# Antibody substitutions at the surface of a PqqD family protein

The binder covered a surface made of an acidic strand and turn, a partly hydrophobic face formed by helices, and an adjoining loop. This surface belonged to a PqqD family protein from unclassified Theionarchaea, and the sequence used may be one domain of that protein. The binder was an antibody Fv with a heavy chain (HC) and a light chain (LC).

Target sequence: MRIRHVPKIIEREEENCYLLINRRNGQKLVLNESSFFVWKLCDGSTVEEIVKTVVEQFEIDKETAGEQIKNIIESLYQKGFVEKEE

Starting design: VH: EVQLVESGGGVVQPGRSLRLSCAASGFKLSGNSSHWVRQAPGKGPEWVAVIRPSGSSTHSADSVKGRFTISRDNSFNTLYLQMNSLGPEDTAVYYCARPGFDLSAFVTVPPLAFWGQGTLVTVSS VL: QSVLTQPPSVSGAPGQRVTISCTGSSSNIGAGNPVHWYQQLPGRAPKLLIFDNSNRLSGVPDRFSGSKSGTSASLAITGLQTEDEAYYYCQSNDSETFRLVFGGGTKVTVL

Computed backbone of the complex, before any changes:
């Protein structure tokens, strides 16, 4: 199962955070830079691939990363920022 | 292992310039915000500047705006602080610092989890 | 000069409890922004201790705890030990610019 961005999402870099705006449903989401890194990976990747990339680049263990990434993806899904394929 | 190592500090006269470097290892600067934070003797830390992960967006404290420029070189994984028109008020230990990787709550301003050991800049006549 | 106000020093005997206040304003802590705490041993860089008001970083003893209320935050150290003698700094951010703002630091002295 792969994760993809829904269409028409505005990404806006703020001074110390990122803002996502879904133009269709009006939802807004403020991401820290870690969550934004995961968000950028959520376009064509599986959860397992995202976890692998994060643990290879950052100081977080696989079990913790897996739990937190699943939570972020679920939040993005519920707010209409990503969709699940297959 | 995440490591940050600052260099380029020293004693300079007022009005002069210095360029500080921060060599990063164990992670990519391009994937993270990177900060300069300074600490004058006997004082608390003072945020100086940030470069965002994209590299095209930088911000600095009002006290250094127009005089200090943060930049980085992704090829050498090195952060810089160009400091011009230095005055005695700029005397401090300068740290490079990085936020921790934190997905726990969509926290908008993550804590600085990683710090270098600092490099001392003394502006003295 | 520091945006966040901390007492310059606090002291306690081994085994006692000390608290360190961090007072901000409606433009930072009072806007609901998180507070982080750093420990700085002599000659060393600051080291993250508590993040997001109350979360201990891995390896930090549970005798350290943090809280936030209104425009202020507090770090408590229970069961004070000689190794806890250090400077402690709070940090938050400006609500409009998200710039980092720090306290002036508190020296904890173990008697």
């Amino acid at each position: 199962m792969r994760i993809r961005h829904v269409p028409k999402i505005i990404e806006r870099e703020e001074e110390n955070c990122y803002l996502l705006i879904n133009r269709r449903n009006g939802q807004k989401l403020v991401l820290n830079e870690s969550s934004f890194f995961v968000w950028k990976l959520c376009d064509g990747s599986t959860v397992e691939e995202i976890v692998k990339t994060v643990v290879e680049q950052f100081e977080i263990d696989k079990e913790t990363a897996g739990e937190q990434i699943k939570n972020i993806i679920e939040s993005l899904y519920q707010k209409g920022f990503v969709e699940k394929e297959e | 292992e995440v490591q940050l190592v600052e260099s380029g500090g020293g004693v300079v006269q007022p009005g002069r310039s210095l360029r500080l470097s921060c060599a990063a290892s164990g992670f990519k600067l391009s994937g993270n915000s990177s900060h300069w934070v300074r600490q004058a003797p006997g004082k608390g830390p003072e945020w100086v500047a940030v470069i965002r992960p994209s590299g095209s967006s930088t911000h600095s404290a009002d006290s250094v705006k127009g005089r200090f420029t943060i930049s980085r070189d992704n090829s050498f994984n090195t952060l810089y602080l160009q400091m011009n028109s230095l005055g005695p008020e700029d005397t401090a230990v300068y740290y490079c610092a990085r936020p921790g990787f934190d997905l726990s709550a969509f926290v908008t301003v993550p804590p600085l989890a990683f710090w270098g050991q600092g490099t001392l800049v003394t502006v003295s006549s | 000069q520091s945006v966040l106000t901390q007492p310059p020093s606090v002291s306690g005997a081994p085994g006692q409890r000390v608290t360190i206040s961090c007072t901000g304003s409606s433009s930072n802590i009072g806007a609901g922004n998180p507070v982080h705490w750093y420990q700085q041993l002599p000659g060393r860089a600051p080291k993250l201790l508590i993040f997001d008001n109350s979360n201990r970083l891995s390896g930090v003893p549970d005798r350290f705890s943090g809280s936030k209320s209104g425009t202020s935050a507090s770090l408590a150290i229970t069961g004070l030990q000689t190794e806890d003698e250090a400077y402690y700094y709070c940090q938050s951010n400006d609500s409009e610019t998200f710039r980092l703002v720090f306290g002036g630091g508190t020296k904890v002295t173990v008697l």

All structures were predicted, and every effect came from comparing computed interfaces rather than from measurement. Numbering is sequential along each chain and follows no antibody scheme. Binder residues are marked HC or LC, and unmarked residues belong to the target.

In the starting model, HC Arg52 of CDR-H2 formed salt bridges with Glu13 and Glu33, CDR-H3 lay across the helices, and CDR-L3 met the turn at Glu15 and Asn16. Each variant was made from the running best and compared with it. Its substitutions were carried forward only if it became the new running best.

## CDR-H3 beside Ile72

HC F106Y left the modelled interaction about as strong as before. The phenylalanine had rested against Leu29, Leu31, Ile72 and Ser75. Of these, the more polar tyrosine kept only Ile72, but it added a backbone hydrogen bond with Asn32, which may have offset the lost packing.

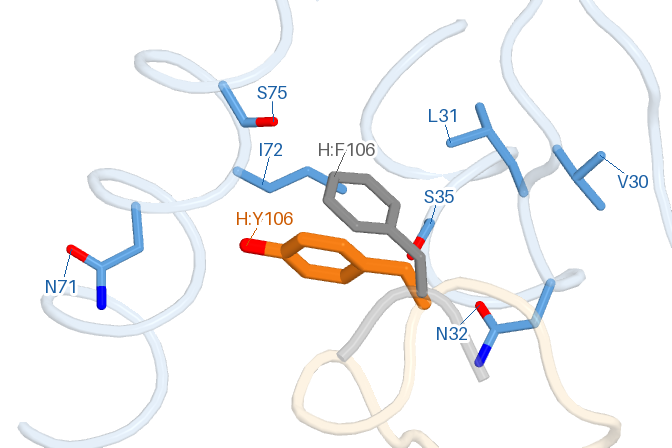
HC F106Y near Leu31, Asn32, Ile72 and Ser75, with the old side chain gray, the new one orange and target residues blue. Each close-up shows one of several predicted models, with close polar atoms joined by dashes; the text counts only contacts that most of the models share.

## CDR-H1 and the surrounding loops

HC N32L was predicted to stabilize the complex greatly and became the running best. The CDR-H1 asparagine had only grazed Glu33 and Phe58, whereas leucine packed against both. A nonpolar side chain probably suited the aromatic ring and the glutamate's methylene groups better than an amide did. The gain came despite lost packing between CDR-L3 and Glu15 and Asn16.

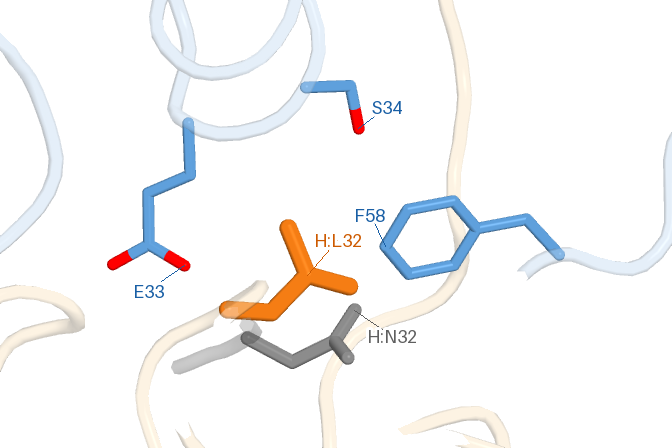
HC N32L beside Glu33, Ser34 and Phe58.

With HC F27I/L32Y/H59R/G100N, the modelled interaction became much weaker. HC Tyr32 kept Phe58 and hydrogen-bonded to the Glu59 backbone, but no longer packed on Glu33. HC Arg59 lay against Glu15 as the histidine had, and HC Ile27 and HC Asn100 made only marginal contact. Hydrogen bonds from HC Ser33 to Glu33 and from the HC Phe101 backbone to Glu59 disappeared. These losses may have mattered, but no single substitution could be blamed.

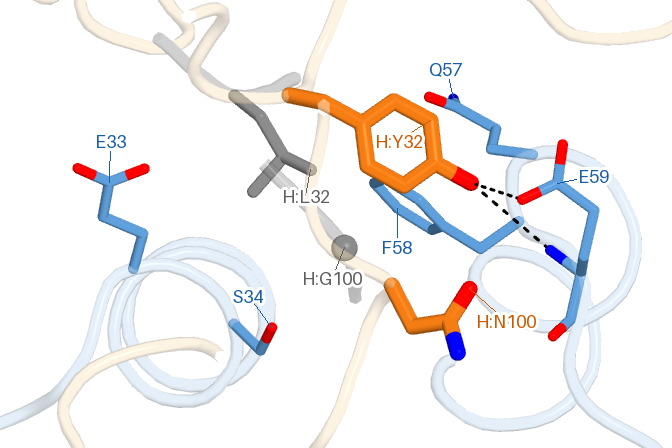
HC L32Y/G100N with Glu33, Ser34, Gln57, Phe58 and Glu59.

HC L32V made no appreciable difference to predicted stability. The shorter valine scarcely reached Glu33 and Phe58, and HC Arg52 lost its salt bridge to Glu33 and its hydrogen bonds to the Glu14 and Cys17 backbones. The contacts did not explain this tolerance, although aliphatic character may have counted for more than reach. Leucine was retained.

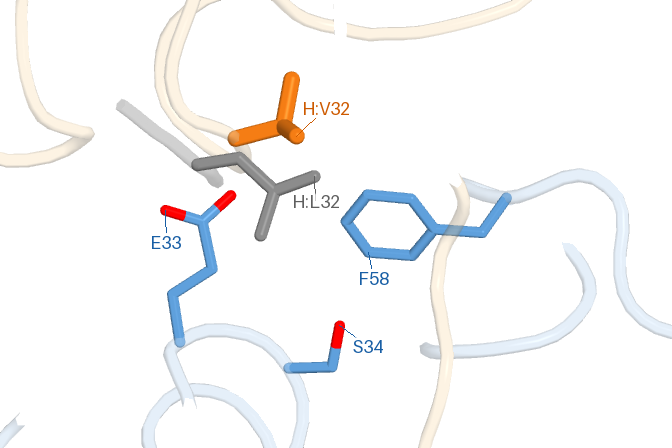
HC L32V next to Glu33, Ser34 and Phe58.

Combining HC F27L/S56D/F114M with LC F98N also left the modelled interaction essentially unchanged. HC residue 27 remained marginal, and HC residue 56 still had no steady contact. HC Met114 loosened the packing on Glu59, while LC Asn98 kept Glu15 but lost the backbone hydrogen bond to Asn16. Elsewhere, the HC Arg98 salt bridge to Glu59 and the packing of HC Leu103 on Ile72 were lost. New backbone hydrogen bonds to Gln57 and Gln68 may have compensated.

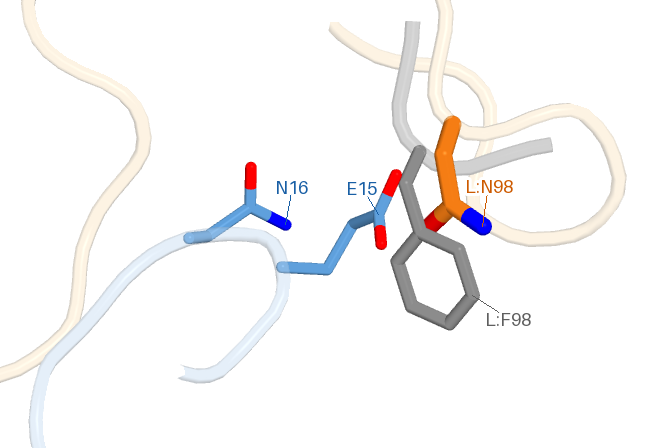
LC F98N near Glu15 and Asn16, with the old binder laid onto the new pose.

HC L32H was predicted to destabilize the complex. Histidine kept the contact with Phe58 but not with Glu33, and renewed CDR-L3 packing on Glu15 and Asn16 did not make up the difference. Since valine had been tolerated with little packing, the polarity or shape of the imidazole ring was a likelier cause than lost contact alone.

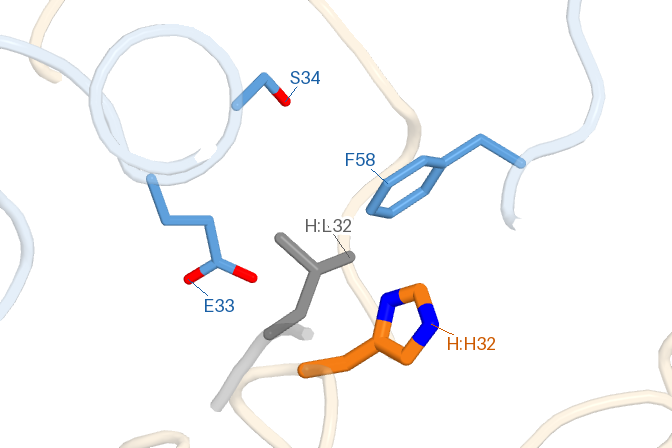
HC L32H beside Glu33, Ser34 and Phe58.

## CDR-H3 at Asn32 and Ser34

HC D102Y had no clear effect on the modelled interaction. The aspartate had hydrogen-bonded to Asn32 and Ser34 through its backbone, and tyrosine did the same, so the aromatic ring apparently added little.

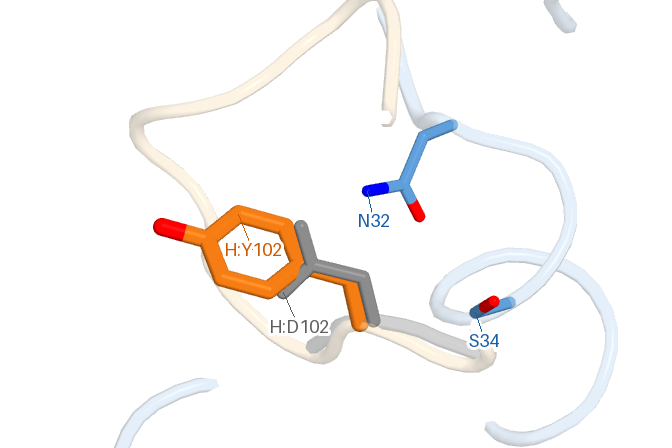
HC D102Y with Asn32 and Ser34.

Reversing the charge with HC D102R was likewise predicted to be neutral. The same backbone bonds persisted, and arginine formed no salt bridge despite the acidic target surface. This position seemed to contribute mainly through its main chain.

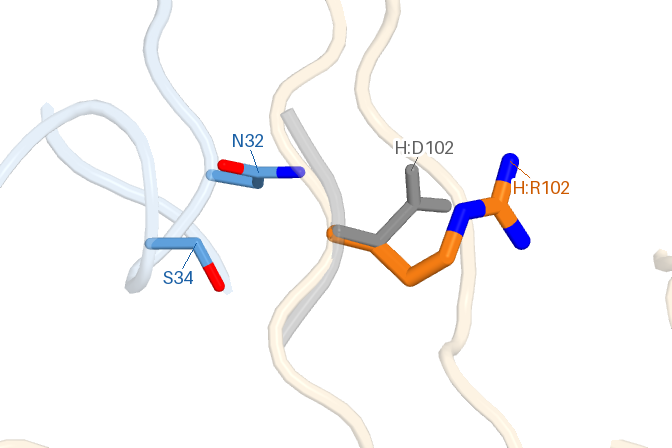
HC D102R with Asn32 and Ser34.

## Contacts at Glu33, Phe58 and the acidic turn

HC S33V/G100F together with LC N93L/F98G was predicted to destabilize the complex severely. HC Ser33 had bonded to Glu33 through both side chain and backbone, whereas valine, which lacks a hydroxyl, only packed against it. HC Phe100 and LC Leu93 gained no firm contact. LC Gly98 kept the backbone bond to Asn16 but lost Glu15, and HC Phe101 came away from Ile60. Removing hydrogen bonds from a carboxylate was a plausible cost, though this variant did not isolate it.

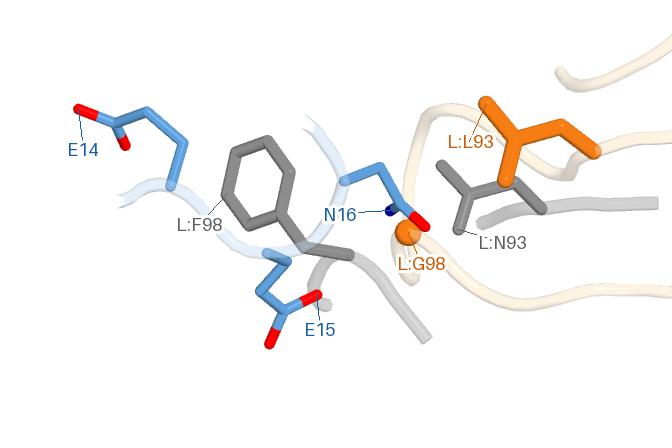
LC N93L/F98G near Glu14, Glu15 and Asn16.

HC F101M alone made the modelled interaction far weaker. This CDR-H3 phenylalanine had sat among Ser34, Phe37, Val54, Phe58 and Ile60, with its backbone bonded to Glu59. Methionine lost Phe37, Ile60 and that hydrogen bond. The pocket appeared to need a broad, rigid ring, which a flexible hydrophobic chain could not replace.

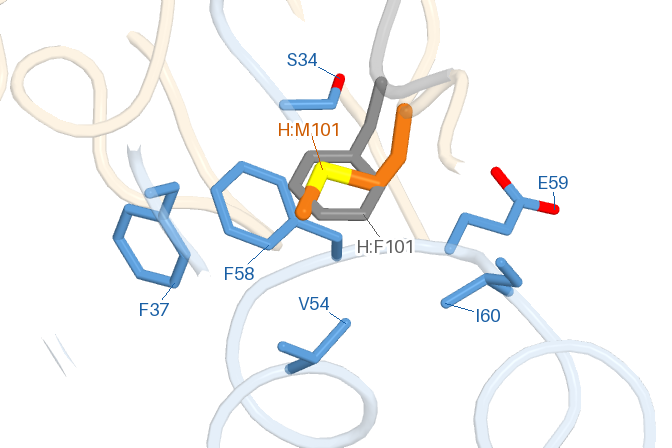
HC F101M among Ser34, Phe37, Val54, Phe58, Glu59 and Ile60.

LC E96G strengthened the modelled interaction and became the running best. The CDR-L3 glutamate had made no steady contact, and glycine only brushed Glu15. HC Lys28 gained a backbone hydrogen bond with Gln57, while HC Arg52 lost its bond to the Cys17 backbone. Direct contacts thus explained little. Removing a negative charge near the acidic turn, or making the loop more flexible, may have helped.

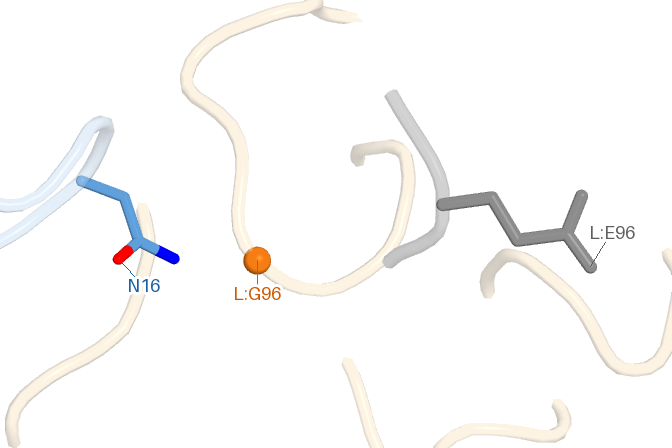
LC E96G near Asn16, with the old binder laid onto the new pose.

Predicted stability held steady with LC F98A. The ring had packed on Glu15 and Asn16, whereas alanine packed on Glu15 and bonded to it through the backbone. HC Phe106 gained contact with Leu31 as HC Val107 lost Cys17 and Val30. The polar turn did not seem to require an aromatic partner here.

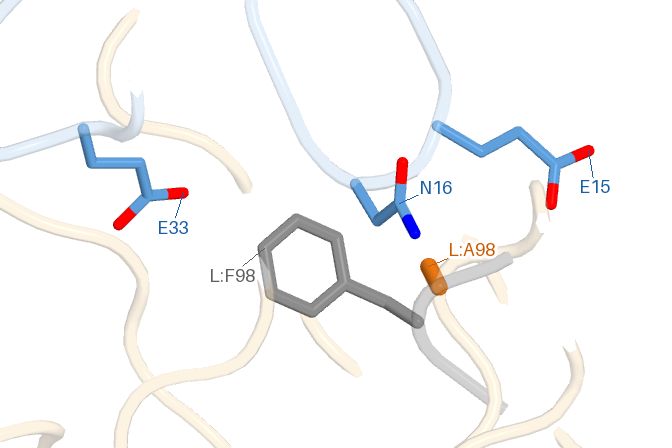
LC F98A with Glu15, Asn16 and Glu33.

## The heavy-chain loops across the site

HC D102N neither strengthened nor weakened the modelled interaction noticeably. A few contacts elsewhere lapsed, including the HC Lys28 bond with Gln57, but the backbone bonds to Asn32 and Ser34 survived. As with tyrosine and arginine, the side chain appeared to matter little.

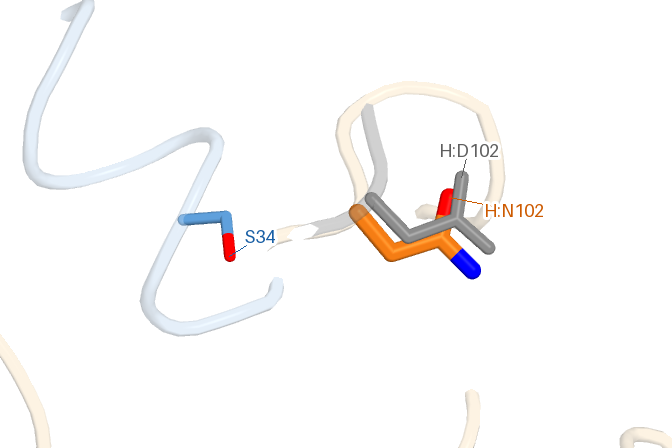
HC D102N beside Ser34.

HC L32F/R52S with LC N93Y/F98P weakened the modelled interaction sharply. The binder shifted on the target. HC Ser52 kept a hydrogen bond to Glu13 but could not replace the arginine's salt bridges to Glu13 and Glu33 or its bonds to the Glu14 and Glu15 backbones. HC Phe32 kept Phe58 and traded Glu33 and Ser34 for Phe37. LC Tyr93 bonded to Asn16, LC Pro98 hardly reached Glu15, and the HC Arg98 salt bridge to Glu59 broke. Losing the arginine network was a likely contributor, but its share could not be separated.

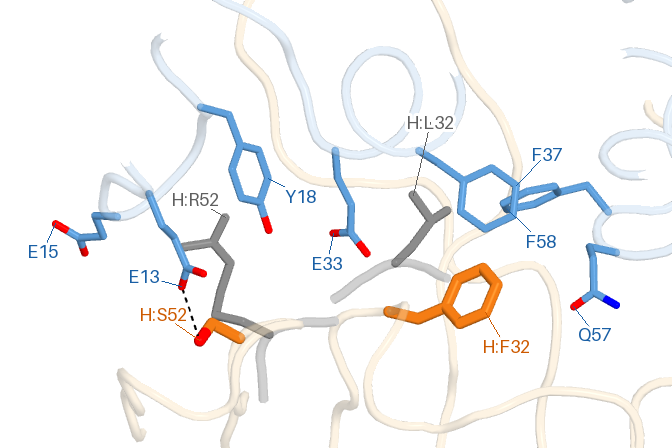
HC L32F/R52S with Glu13, Glu15, Tyr18, Glu33, Phe37, Gln57 and Phe58.

## CDR-H3 between the helices

HC L103Y was predicted to destabilize the complex. Leucine had nestled among Ser34, Ser35, Val38, Gln68, Ile69 and Ile72, but tyrosine packed only on Ala65 and Gln68. The ring was probably too large for this recess. New hydrogen bonds to Glu59 and Tyr18 elsewhere did not offset the change, and HC Lys28 also lost Gln57.

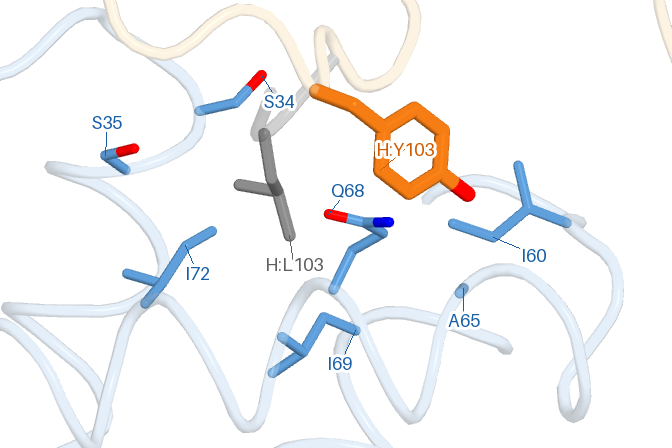
HC L103Y among Ser34, Ser35, Ile60, Ala65, Gln68, Ile69 and Ile72.

With HC L103F, the modelled interaction was much weaker than in the running best. Phenylalanine also missed the recess and lay against Ile60 and Gln68, although HC Phe101 picked up Val38. Because this ring has no hydroxyl, the two aromatic variants together pointed to shape rather than polarity as the obstacle.

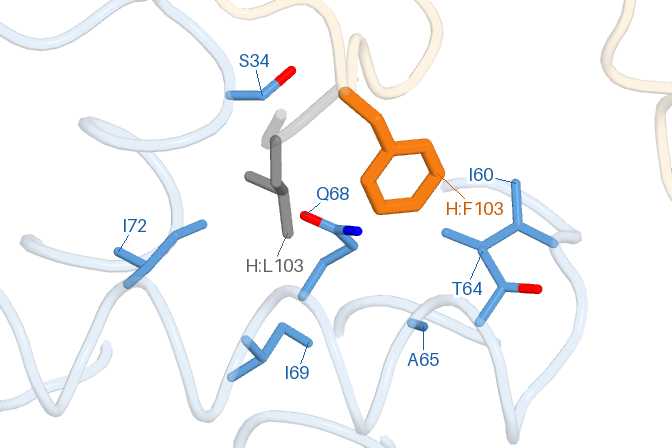
HC L103F with Ser34, Ile60, Thr64, Ala65, Gln68, Ile69 and Ile72.

HC G31Y/L32Q/S33N/L103R brought a large predicted destabilization. HC Tyr31 added packing on Phe37 and Gln57, but HC Gln32 kept only Phe58 and HC Asn33 lost the hydrogen bonds to Glu33. HC Arg103 lay against Thr64 and Gln68, with a backbone bond to the latter, and left the hydrophobic recess unfilled. Several contact sites were disturbed at once, so the cause could not be assigned to one.

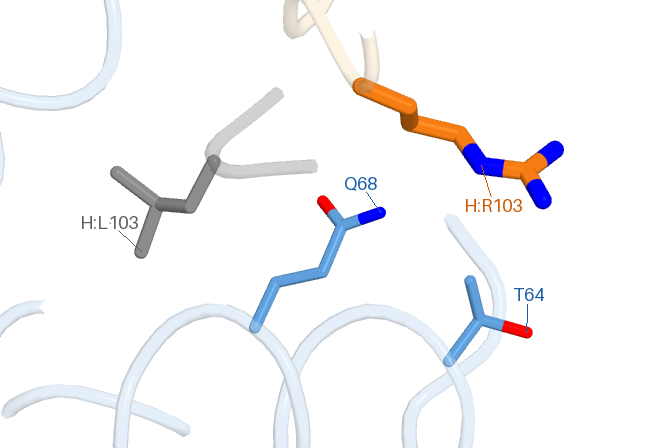
HC L103R near Thr64 and Gln68, with the old binder laid onto the new pose.

## The rim at Glu13, Asn16 and Asn32

HC S57T/F106D combined with LC T97S/F98A was predicted to stabilize the complex and became the running best. In CDR-H2, HC Thr57 kept the serine's hydrogen bond to Glu13 and added packing, plausibly through its methyl group. LC Ser97 gained a backbone bond to Asn16, while LC Ala98 gave up the ring's packing on Glu15 and Asn16. HC Phe106 had by then only grazed Asn32, as did the aspartate, so little was lost there. LC F98A had been neutral alone, suggesting that the gain came from the other substitutions or from the combination.

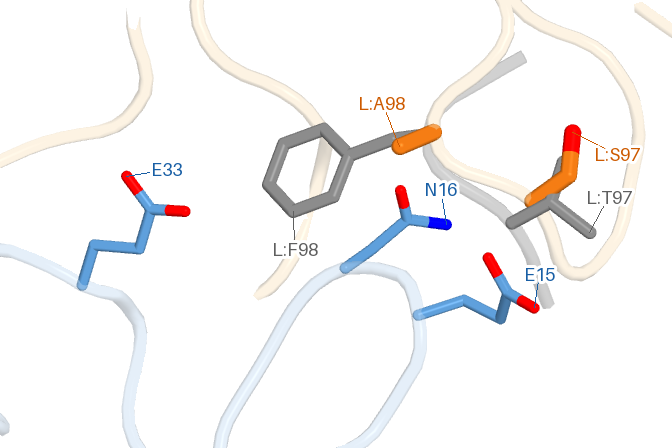
LC T97S/F98A with Glu15, Asn16 and Glu33.

## The resulting complex

The best design overall carried HC N32L/S57T/F106D and LC E96G/T97S/F98A. Its interface was predicted with confidence, and its modelled interaction was far stronger than that of the starting design.

Final design: VH: EVQLVESGGGVVQPGRSLRLSCAASGFKLSGLSSHWVRQAPGKGPEWVAVIRPSGSTTHSADSVKGRFTISRDNSFNTLYLQMNSLGPEDTAVYYCARPGFDLSADVTVPPLAFWGQGTLVTVSS VL: QSVLTQPPSVSGAPGQRVTISCTGSSSNIGAGNPVHWYQQLPGRAPKLLIFDNSNRLSGVPDRFSGSKSGTSASLAITGLQTEDEAYYYCQSNDSGSARLVFGGGTKVTVL

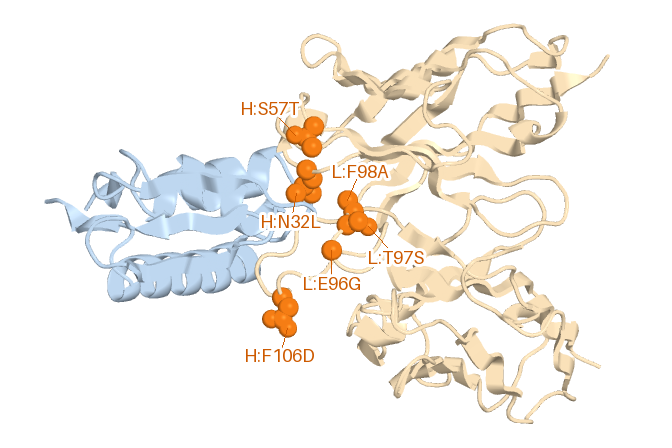
The whole final complex, with the target pale blue, the binder pale orange and side chains that differ from the start shown as orange spheres.

## What the target wants from a binder

The predictions favored nonpolar side chains matched in shape to the helical face. HC residue 101 was best as phenylalanine in the pocket lined by Phe37, Val54, Phe58 and Ile60. HC residue 103 was best as leucine against Val38, Ile69 and Ile72. HC residue 32 favored an aliphatic side chain, leucine or valine, beside Glu33 and Phe58.

At the acidic patch, the favored designs kept HC Arg52 paired with Glu13 and Glu33, HC Ser33 bonded to Glu33, and a hydroxyl at HC residue 57 facing Glu13. These assignments were less certain, because the positions changed only in combined variants. HC residue 102 bound through its backbone and accepted varied side chains, and neither HC residue 106 nor LC residue 98 needed phenylalanine.

The predictions argued against methionine at HC residue 101, aromatic rings at HC residue 103, and asparagine or histidine at HC residue 32. Near the acidic turn, they favored glycine over glutamate at LC residue 96.